# Fitting a minibinder to a helical face of a CobQ/CobB/MinD/ParA domain

How does a small protein grip a surface that is partly oily and partly charged? The helices at this site present aromatic and aliphatic side chains among polar ones. Covering nonpolar surface releases water, but covering a polar group can be costly unless the binder gives it a new partner.

The target is a CobQ/CobB/MinD/ParA nucleotide binding domain-containing protein from Thermodesulfobacteriota.

Target sequence: MMISITSGKGGVGKTSLAVNLALALSPEYKVLLVDADLGLANVDIMLSIAPKVTVKHVLLEGRSIREAVVEGGYGFHVLPAASGVVELVQPDSDMKGALELGLNELASSYDLLLFDTGAGISPAVLWFNCLAGYTIVVFTPEPTSITDAYALIKVLYRDYGQKNFLLVANQASQKEGEQYFLHLKKVIDSYLGANPIFLGAIPKDPALAQSIRSQKPLLAYHRETKAAKAILEIAEKIKSFIPVTRKNSLLSNS

The starting minibinder, 88 residues long: SKPPELFDFVIDLLRAGVGPDEPIDPELVDLDDLPDFTPEELAEMAREIYREFLAEMADRERRGESPLGMFDILPNAMERVVERFRRR

Here is the predicted structure of the unmutated complex.
């Protein structure tokens, strides 16, 4: 299963959420976290890893995509991006084709590929979101964040054929987040018809800011905080979208 | 009742940080979803909707209210303004 995490604007906590969801799901699932902002490495900074082979070497130097996969340090794997590589900010059709083939090859080895996309509506961001079966859209309770989330969902729904939207309200209480979701859902249903699902809200929490500065995922060190509990509840809801593979089904197929 | 292209145009004004008194060029209002209105009328409708939306958001902020329900404010303003223009 492939699930993307995206946002209409930067600074909404998307990459931190992606890392913590990968950590939360890794006890039960084989998870690959893909840093899908290919020219601006974020996941390796968040996890304090220093990869030797990245998507740059795969796409520009012909290395195997399996060589770019690294341990995330918390029970999941990472496909890291390259930092400061302008050619990868807007990959051409040949690069997209090679990356899609490599990601499909990797998908057979994992229960979940989790894409941490760039923010906004650039062609690269939209392309990654179209590979996913479900798109998680992160927003904050600020008017511009909410309108940017609507604009992103509109483009993905109308122009790119994505139908499955899961919403997370960051920096909001559960009550506030649900109220913002219901208002946004009403508009999305009325003007687009996409019928989004609410995953939950993540409250403001100083522990999140501290985890980012320390390069240590919140759920690895501070599982009892309000934000950590909220992220764990969101992870539980995500499990319903991940297919369960049973050993007996594998044995019935020659 | 709620034209999706007019709604989207007003959302784009907000995202661009357009001031409430900035003129809207009718040539930039490429909306065919309201065939009873000229481009000039659509531009004026969009400006009136945008002004009402911004004014209500500012009023709620002054009262210490959260921006909760901004997506109720905008559709409600659209409904009022479109109806006013239809009645002439």
């Amino acid at each position: 299963m492939m699930i993307s995490i995206t946002s209409g604007k930067g600074g909404v906590g998307k990459t931190s959420l992606a890392v913590n969801l990968a950590l939360a799901l890794s006890p039960e699932y084989k998870v690959l976290l893909v840093d899908a902002d290919l020219g601006l490495a974020n996941v390796d900074i968040m996890l304090s890893i220093a990869p030797k082979v990245t998507v740059k070497h795969v796409l520009l130097e012909g290395r195997s995509i399996r060589e770019a996969v690294v341990e995330g340090g918390y029970g999941f794997h990472v496909l890291p991006a390259a930092s400061g590589v302008v050619e990868l900010v807007q990959p051409d059709s040949d690069m997209k084709g090679a990356l899609e083939l490599g990601l499909n090859e990797l998908a057979s080895s994992y229960d979940l590929l989790l894409f941490d996309t760039g923010a906004g509506i650039s062609p690269a961001v939209l392309w990654f979101n179209c590979l996913a079966g479900y798109t998680i859209v992160v927003f904050t309770p600020e008017p511009t964040s909410i309108t940017d989330a609507y604009a992103l969902i509109k483009v993905l729904y109308r122009d790119y054929g994505q139908k499955n939207f899961l919403l997370v309200a960051n920096q909001a209480s559960q009550k506030e987040g649900e109220q913002y979701f219901l208002h946004l859902k009403k508009v999305i249903d009325s003007y687009l018809g996409a019928n989004p699902i609410f995953l939950g809200a993540i409250p403001k929490d100083p522990a999140l800011a501290q985890s980012i500065r320390s390069q240590k995922p919140l759920l690895a060190y501070h599982r009892e905080t309000k934000a950590a509990k909220a992220i764990l509840e969101i992870a539980e809801k995500i499990k319903s979208f991940i297919p369960v593979t049973r050993k007996n089904s594998l044995l019935s197929n020659s | 009742s709620k034209p999706p292209e007019l709604f989207d145009f007003v959302i784009d004004l907000l995202r661009a940080g357009v001031g409430p008194d900035e003129p809207i060029d009718p040539e930039l209002v490429d909306l065919d979803d309201l065939p009873d209105f000229t481009p000039e009328e659509l531009a004026e409708m969009a400006r009136e909707i945008y002004r009402e939306f911004l004014a209500e958001m500012a009023d709620r902020e002054r009262r210490g209210e959260s921006p909760l329900g901004m997506f109720d404010i905008l559709p409600n303003a659209m409904e009022r303004v479109v109806e006013r223009f239809r009645r002439r």

All structures and binding changes here are a computational model's predictions, not experimental observations. Every swap is in the binder, and each mutant is built on and compared with the baseline, the best design so far.

## Phe7 to Ala and Leu14 to Tyr

Both positions lie in the binder's first helix. The starting design has no reliable placement on the target, so neither residue has known contacts. What would you expect from these swaps together?

Result: Expect weaker binding, likely. The baseline stays.

The mutant has no reliable placement either. One swap removes an aromatic ring and the other adds one, and their effects cannot be separated.

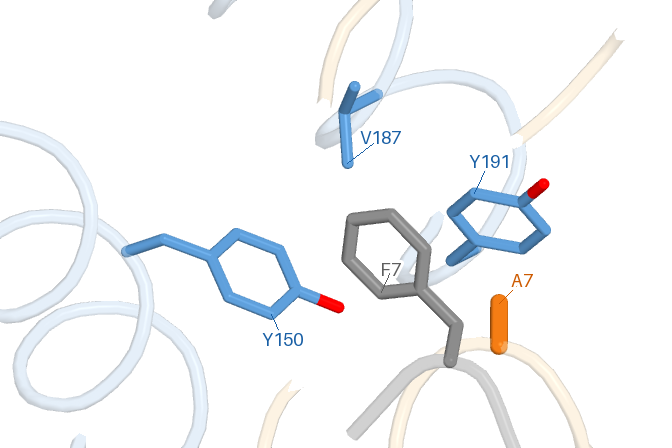
Phe7 to Ala beside the target's Tyr150, Val187 and Tyr191, with the old side chain gray, the new one orange and target residues blue. Each close-up shows one of several predicted models, with close polar atoms joined by dashes; only those that persist from model to model count as bonds in the text.

## Met70 to Ile

Met70, in the binder's third helix, has no partners that can be assigned yet. Is a branched isoleucine likely to make the binder stickier than this flexible methionine does?

Result: No, predicted binding is about unchanged, and Met70 stays.

The position remains nonpolar and the docking remains uncertain, so there is little to learn about which shape fits.

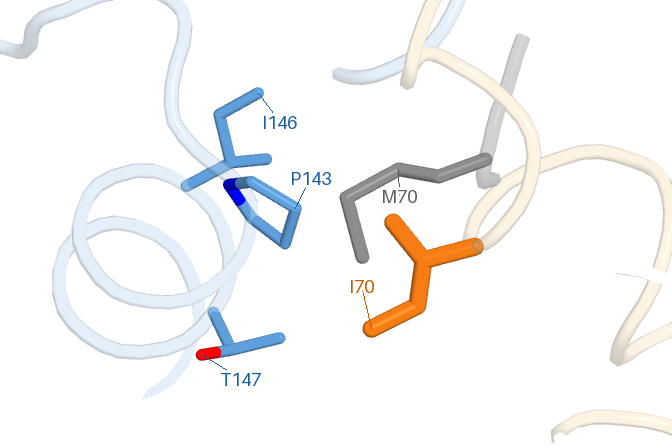
Met70 to Ile, shown with the target's Pro143, Ile146 and Thr147.

## Arg15 to Pro

Arg15 is a positively charged residue in the first helix, also without established contacts. Any binding penalty from putting proline there?

Result: Yes, a predicted penalty. Arg15 is kept.

There is still no dependable pose to inspect. Proline removes the charge and lacks the backbone NH that helices use for hydrogen bonding, and either could matter.

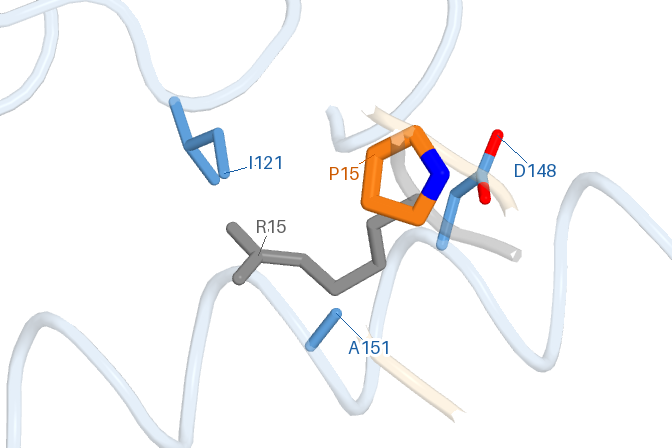
Arg15 to Pro near the target's Ile121, Asp148 and Ala151, with the previous binder overlaid on the mutant's pose.

## Asp72 to Leu

Asp72 puts a negative charge on the third helix, with its partners undetermined. Is binding impaired by a nonpolar leucine in its place?

Result: No, it is predicted to be roughly preserved. The baseline stands.

The binder still fails to settle on the target, so this tie says little about the value of the charge.

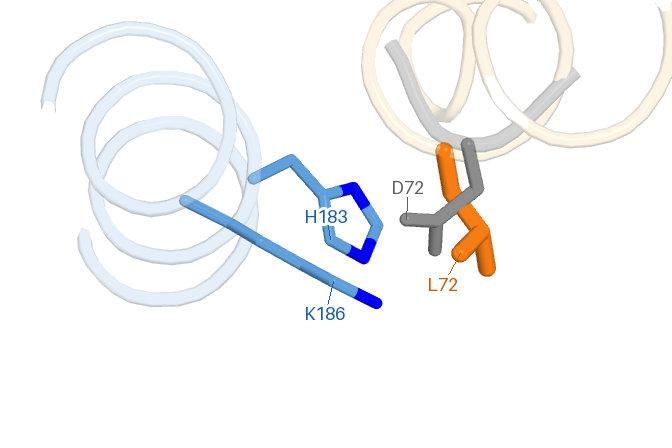
Asp72 to Leu, shown with the target's His183 and Lys186.

## Lys2 to Arg and Leu14 to Tyr

Lys2 lies in the binder's opening loop and Leu14 in its first helix, and neither has defined contacts. What is the effect of swapping both?

Result: Positive, the model predicts. This mutant becomes the baseline.

A credible pose now emerges. The binder's Arg2 rests against the target's Tyr191, while its Tyr14 lies on the target's Pro143, Thr144 and Thr147. Both new side chains have flat groups that suit packing against rings, which may help fix the orientation. Neither swap is tested alone, and Tyr14 also appears in the weaker mutant with Ala7, so the credit belongs to the pair.

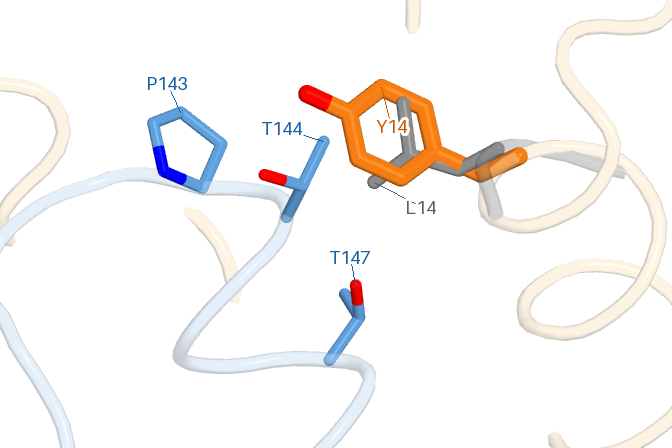
Leu14 to Tyr, shown with the target's Pro143, Thr144 and Thr147.

## Phe7 to Leu

In the new baseline, Phe7 of the first helix nestles against the target's Tyr150, Val187 and Tyr191. What would you expect from leucine here?

Result: Expect much weaker binding. Phe7 stays.

The model can no longer place the binder with confidence. Leucine is hydrophobic too, but this patch probably needs a broad aromatic ring against its tyrosines. That reading also fits the earlier setback involving Ala7.

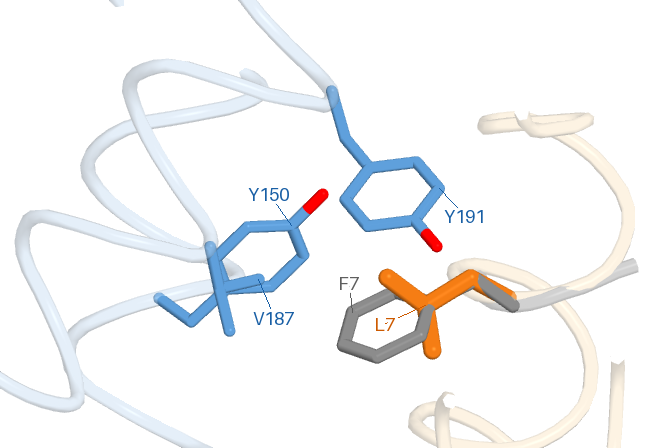
Phe7 to Leu, shown with the target's Tyr150, Val187 and Tyr191.

## Leu68 to Ala

Leu68, in the loop before the binder's third helix, leans on the target's Gln179 and Tyr180. Is alanine likely to make the binder stickier?

Result: Yes, likely stickier. Ala68 is carried forward.

Alanine touches the same target residues, so the contacts alone do not explain the gain. A methyl group may simply sit more comfortably than a bulky leucine against this partly polar surface.

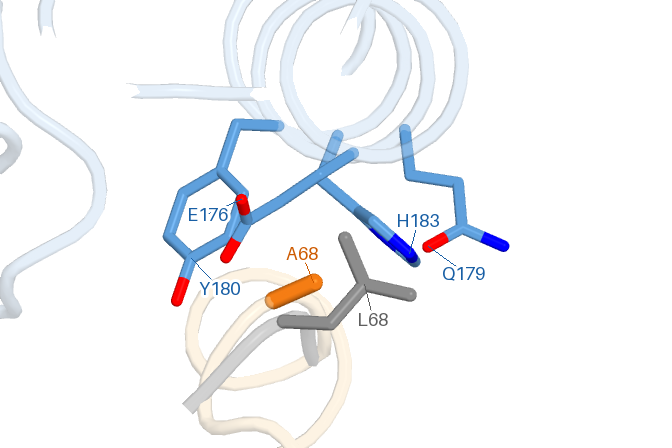
Leu68 to Ala, shown with the target's Glu176, Gln179, Tyr180 and His183.

## Pro3 to Tyr

Pro3, in the opening loop, only grazes the target's Tyr191. Any binding penalty from tyrosine here?

Result: None; the model predicts a bonus. Tyr3 joins the baseline.

The new ring also makes only glancing contact with Tyr191, but the binder's neighboring Arg2 gains a backbone hydrogen bond to that target residue. Removing proline's constraint may let the loop adopt a better shape.

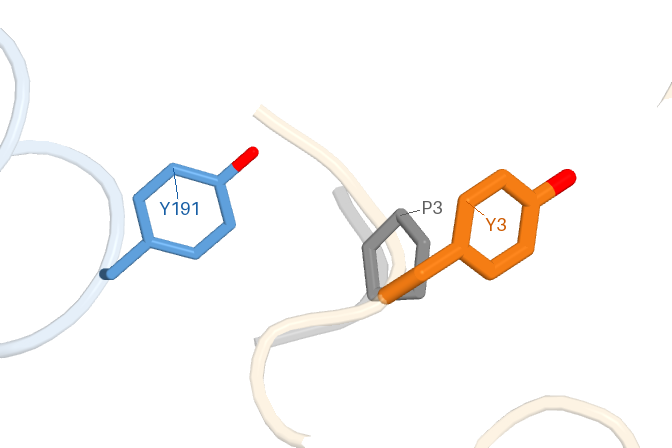
Pro3 to Tyr, shown with the target's Tyr191.

## Arg2 to Leu

Arg2 now ties the opening loop to the target's Tyr191 through that backbone hydrogen bond. Is binding impaired by changing it to leucine?

Result: No, predicted binding holds about level. The baseline keeps Arg2.

Leu2 retains the hydrogen bond and packs against the target's Ser190 and Tyr191. A backbone interaction can survive a change of side chain, which probably explains why the positive charge is dispensable here.

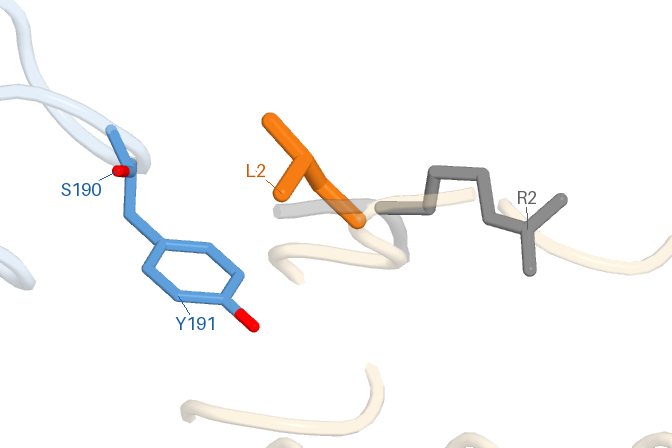
Arg2 to Leu, shown with the target's Ser190 and Tyr191.

## Ile11 to Leu

Ile11, in the first helix, sits against the target's Thr147. What is the effect of its isomer leucine?

Result: Neutral, as predicted binding goes. Ile11 remains.

Leu11 keeps the Thr147 contact and also reaches the target's Tyr150, but the binder's Asp8 loses its hydrogen bond to that tyrosine. The added packing and the lost bond may roughly cancel.

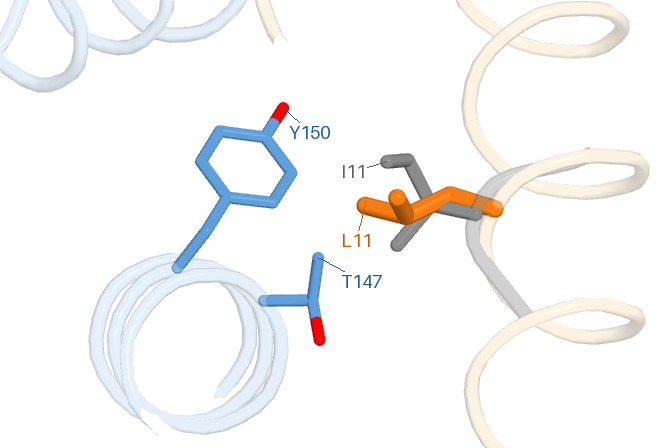
Ile11 to Leu, shown with the target's Thr147 and Tyr150.

## Pro4 to Lys and Arg15 to Ala

In the first helix, Pro4 packs against the target's Tyr191. Arg15 lies along the target's Thr147 and Ala151 and forms a salt bridge with its Asp148. What would you expect from swapping both?

Result: Expect weaker binding, likely. Neither swap is kept.

Lys4 still meets Tyr191, but Ala15 merely brushes the target's Ile121 and Ala151, and the salt bridge is gone. The binder shifts, losing the hydrogen bonds from its Arg2 and Asp8 to the target's Tyr191 and Tyr150. New contacts, including a backbone hydrogen bond between Asp8 and the target's Lys154, apparently fail to compensate. The missing charge pair is a plausible cause, though Lys4 may share the blame.

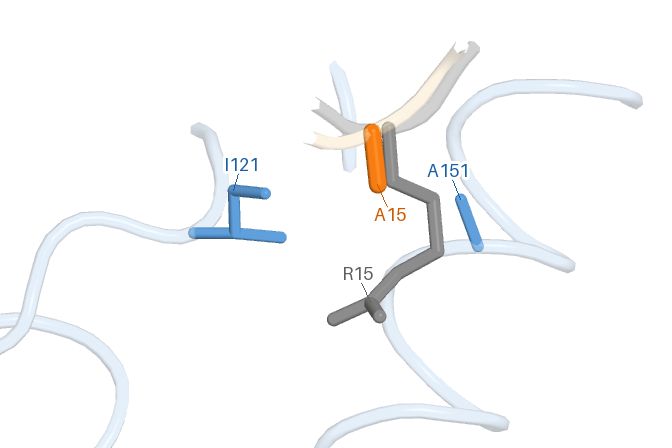
Arg15 to Ala near the target's Ile121 and Ala151, with the previous binder overlaid on the mutant's pose.

## Pro4 to Lys and Phe71 to Trp

Pro4 rests on the target's Tyr191, while Phe71, in the third helix, contacts the target's Ile146, Thr147, His183, Leu184 and Val187. Is this pair of swaps likely to make the binder stickier?

Result: No, likely less sticky. The baseline is unchanged.

Lys4 maintains the Tyr191 contact, and Trp71 adds the target's Tyr150 to the old ring's partners. However, the binder's Met70 leaves the target's Thr147, its Asp72 loses a hydrogen bond to the target's His183, and the Arg2 backbone bond disappears. The larger ring may displace its neighbors. Yet Lys4 is common to this mutant and the previous one, so tryptophan cannot be singled out.

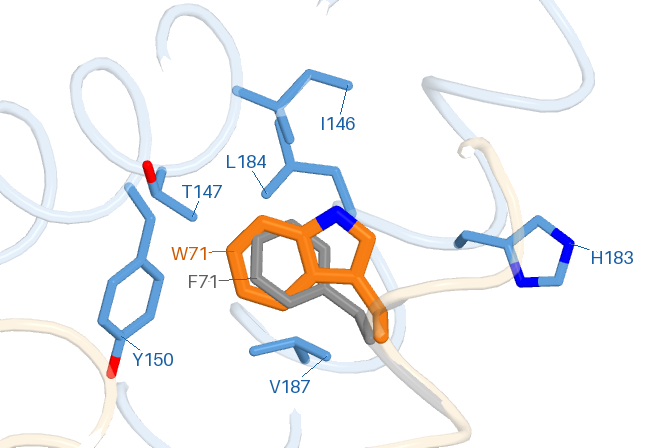
Phe71 to Trp, shown with the target's Ile146, Thr147, Tyr150, His183, Leu184 and Val187.

## Arg15 to Glu

The baseline's Arg15 pairs with the target's Asp148 and packs against its Thr147 and Ala151. Any binding penalty from glutamate in this first-helix position?

Result: Yes, a large predicted penalty. Arg15 stays.

Glu15 still touches Thr147 and hydrogen bonds to the backbone of Asp148, but it brings negative charge close to that acidic side chain. Elsewhere, the binder's Ser66 gains a hydrogen bond to the target's Tyr180, and its Phe71 loses touch with the target's His183. Trading attraction for repulsion is the likeliest cause, consistent with the milder losses in the mutants carrying uncharged Pro15 or Ala15.

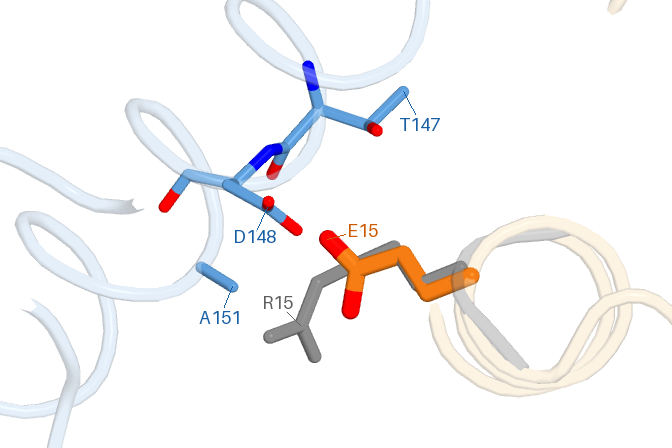
Arg15 to Glu, shown with the target's Thr147, Asp148 and Ala151.

## Pro75 to Ile

Pro75 sits within the binder's third helix and just skims the target's Tyr191. Is binding impaired by isoleucine here?

Result: Not at all; it is predicted to be greatly enhanced. This mutant becomes the baseline.

Ile75 only lightly touches the target's Val187 and Tyr191, and the binder's Phe71 loses its contact with the target's His183. Those changes hardly explain so large a gain. Replacing proline restores a backbone NH and may steady the helix that presents Met70, Phe71 and Asp72.

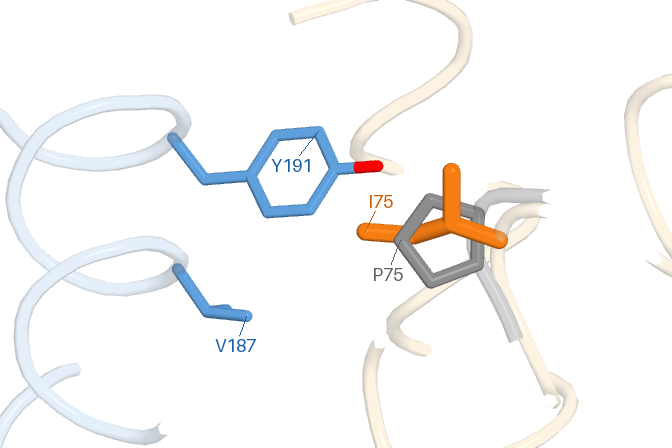
Pro75 to Ile, shown with the target's Val187 and Tyr191.

## What this target wants from a binder

The best design carries Lys2 to Arg, Pro3 to Tyr, Leu14 to Tyr, Leu68 to Ala and Pro75 to Ile. It has a confidently modelled interface and is predicted to bind far better than the starting design.

Its sequence: SRYPELFDFVIDLYRAGVGPDEPIDPELVDLDDLPDFTPEELAEMAREIYREFLAEMADRERRGESPAGMFDILINAMERVVERFRRR

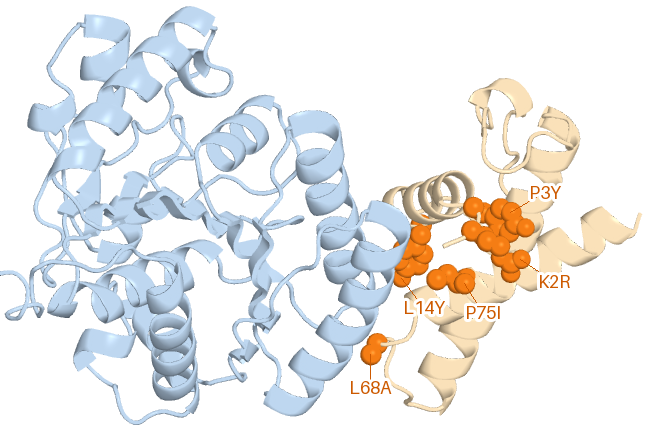
The whole final complex, with the target pale blue, the binder pale orange and side chains that differ from the start as orange spheres.

The predictions favor a nonpolar center with prominent aromatic rings. The binder's Phe7 meets the target's Tyr150, Val187 and Tyr191, and its Phe71 covers the target's Ile146, Thr147, Leu184 and Val187. Around the target's Pro143 and Thr147, the binder supplies Tyr14, Met57, Pro67, Met70 and either isoleucine or leucine at position 11.

At the edges, they favor complementary charges, most clearly the binder's Arg15 opposite the target's Asp148. The binder's Asp8 pairs with the target's Lys154 and Arg158, and its Asp72 with Lys186, although neither acid is tested in a settled pose. The binder's loops do well with a small residue at 68, a Ser66 hydrogen bond to the target's Tyr180, and a backbone bond from position 2 to the target's Tyr191.

The predictions argue against shrinking the binder's Phe7 or removing the positive charge at 15, especially by reversing it. They are also unfavorable to Lys4 combined with Ala15 or Trp71. Finally, they prefer tyrosine at 3 and isoleucine at 75 to proline, even though both positions make little direct contact with the target.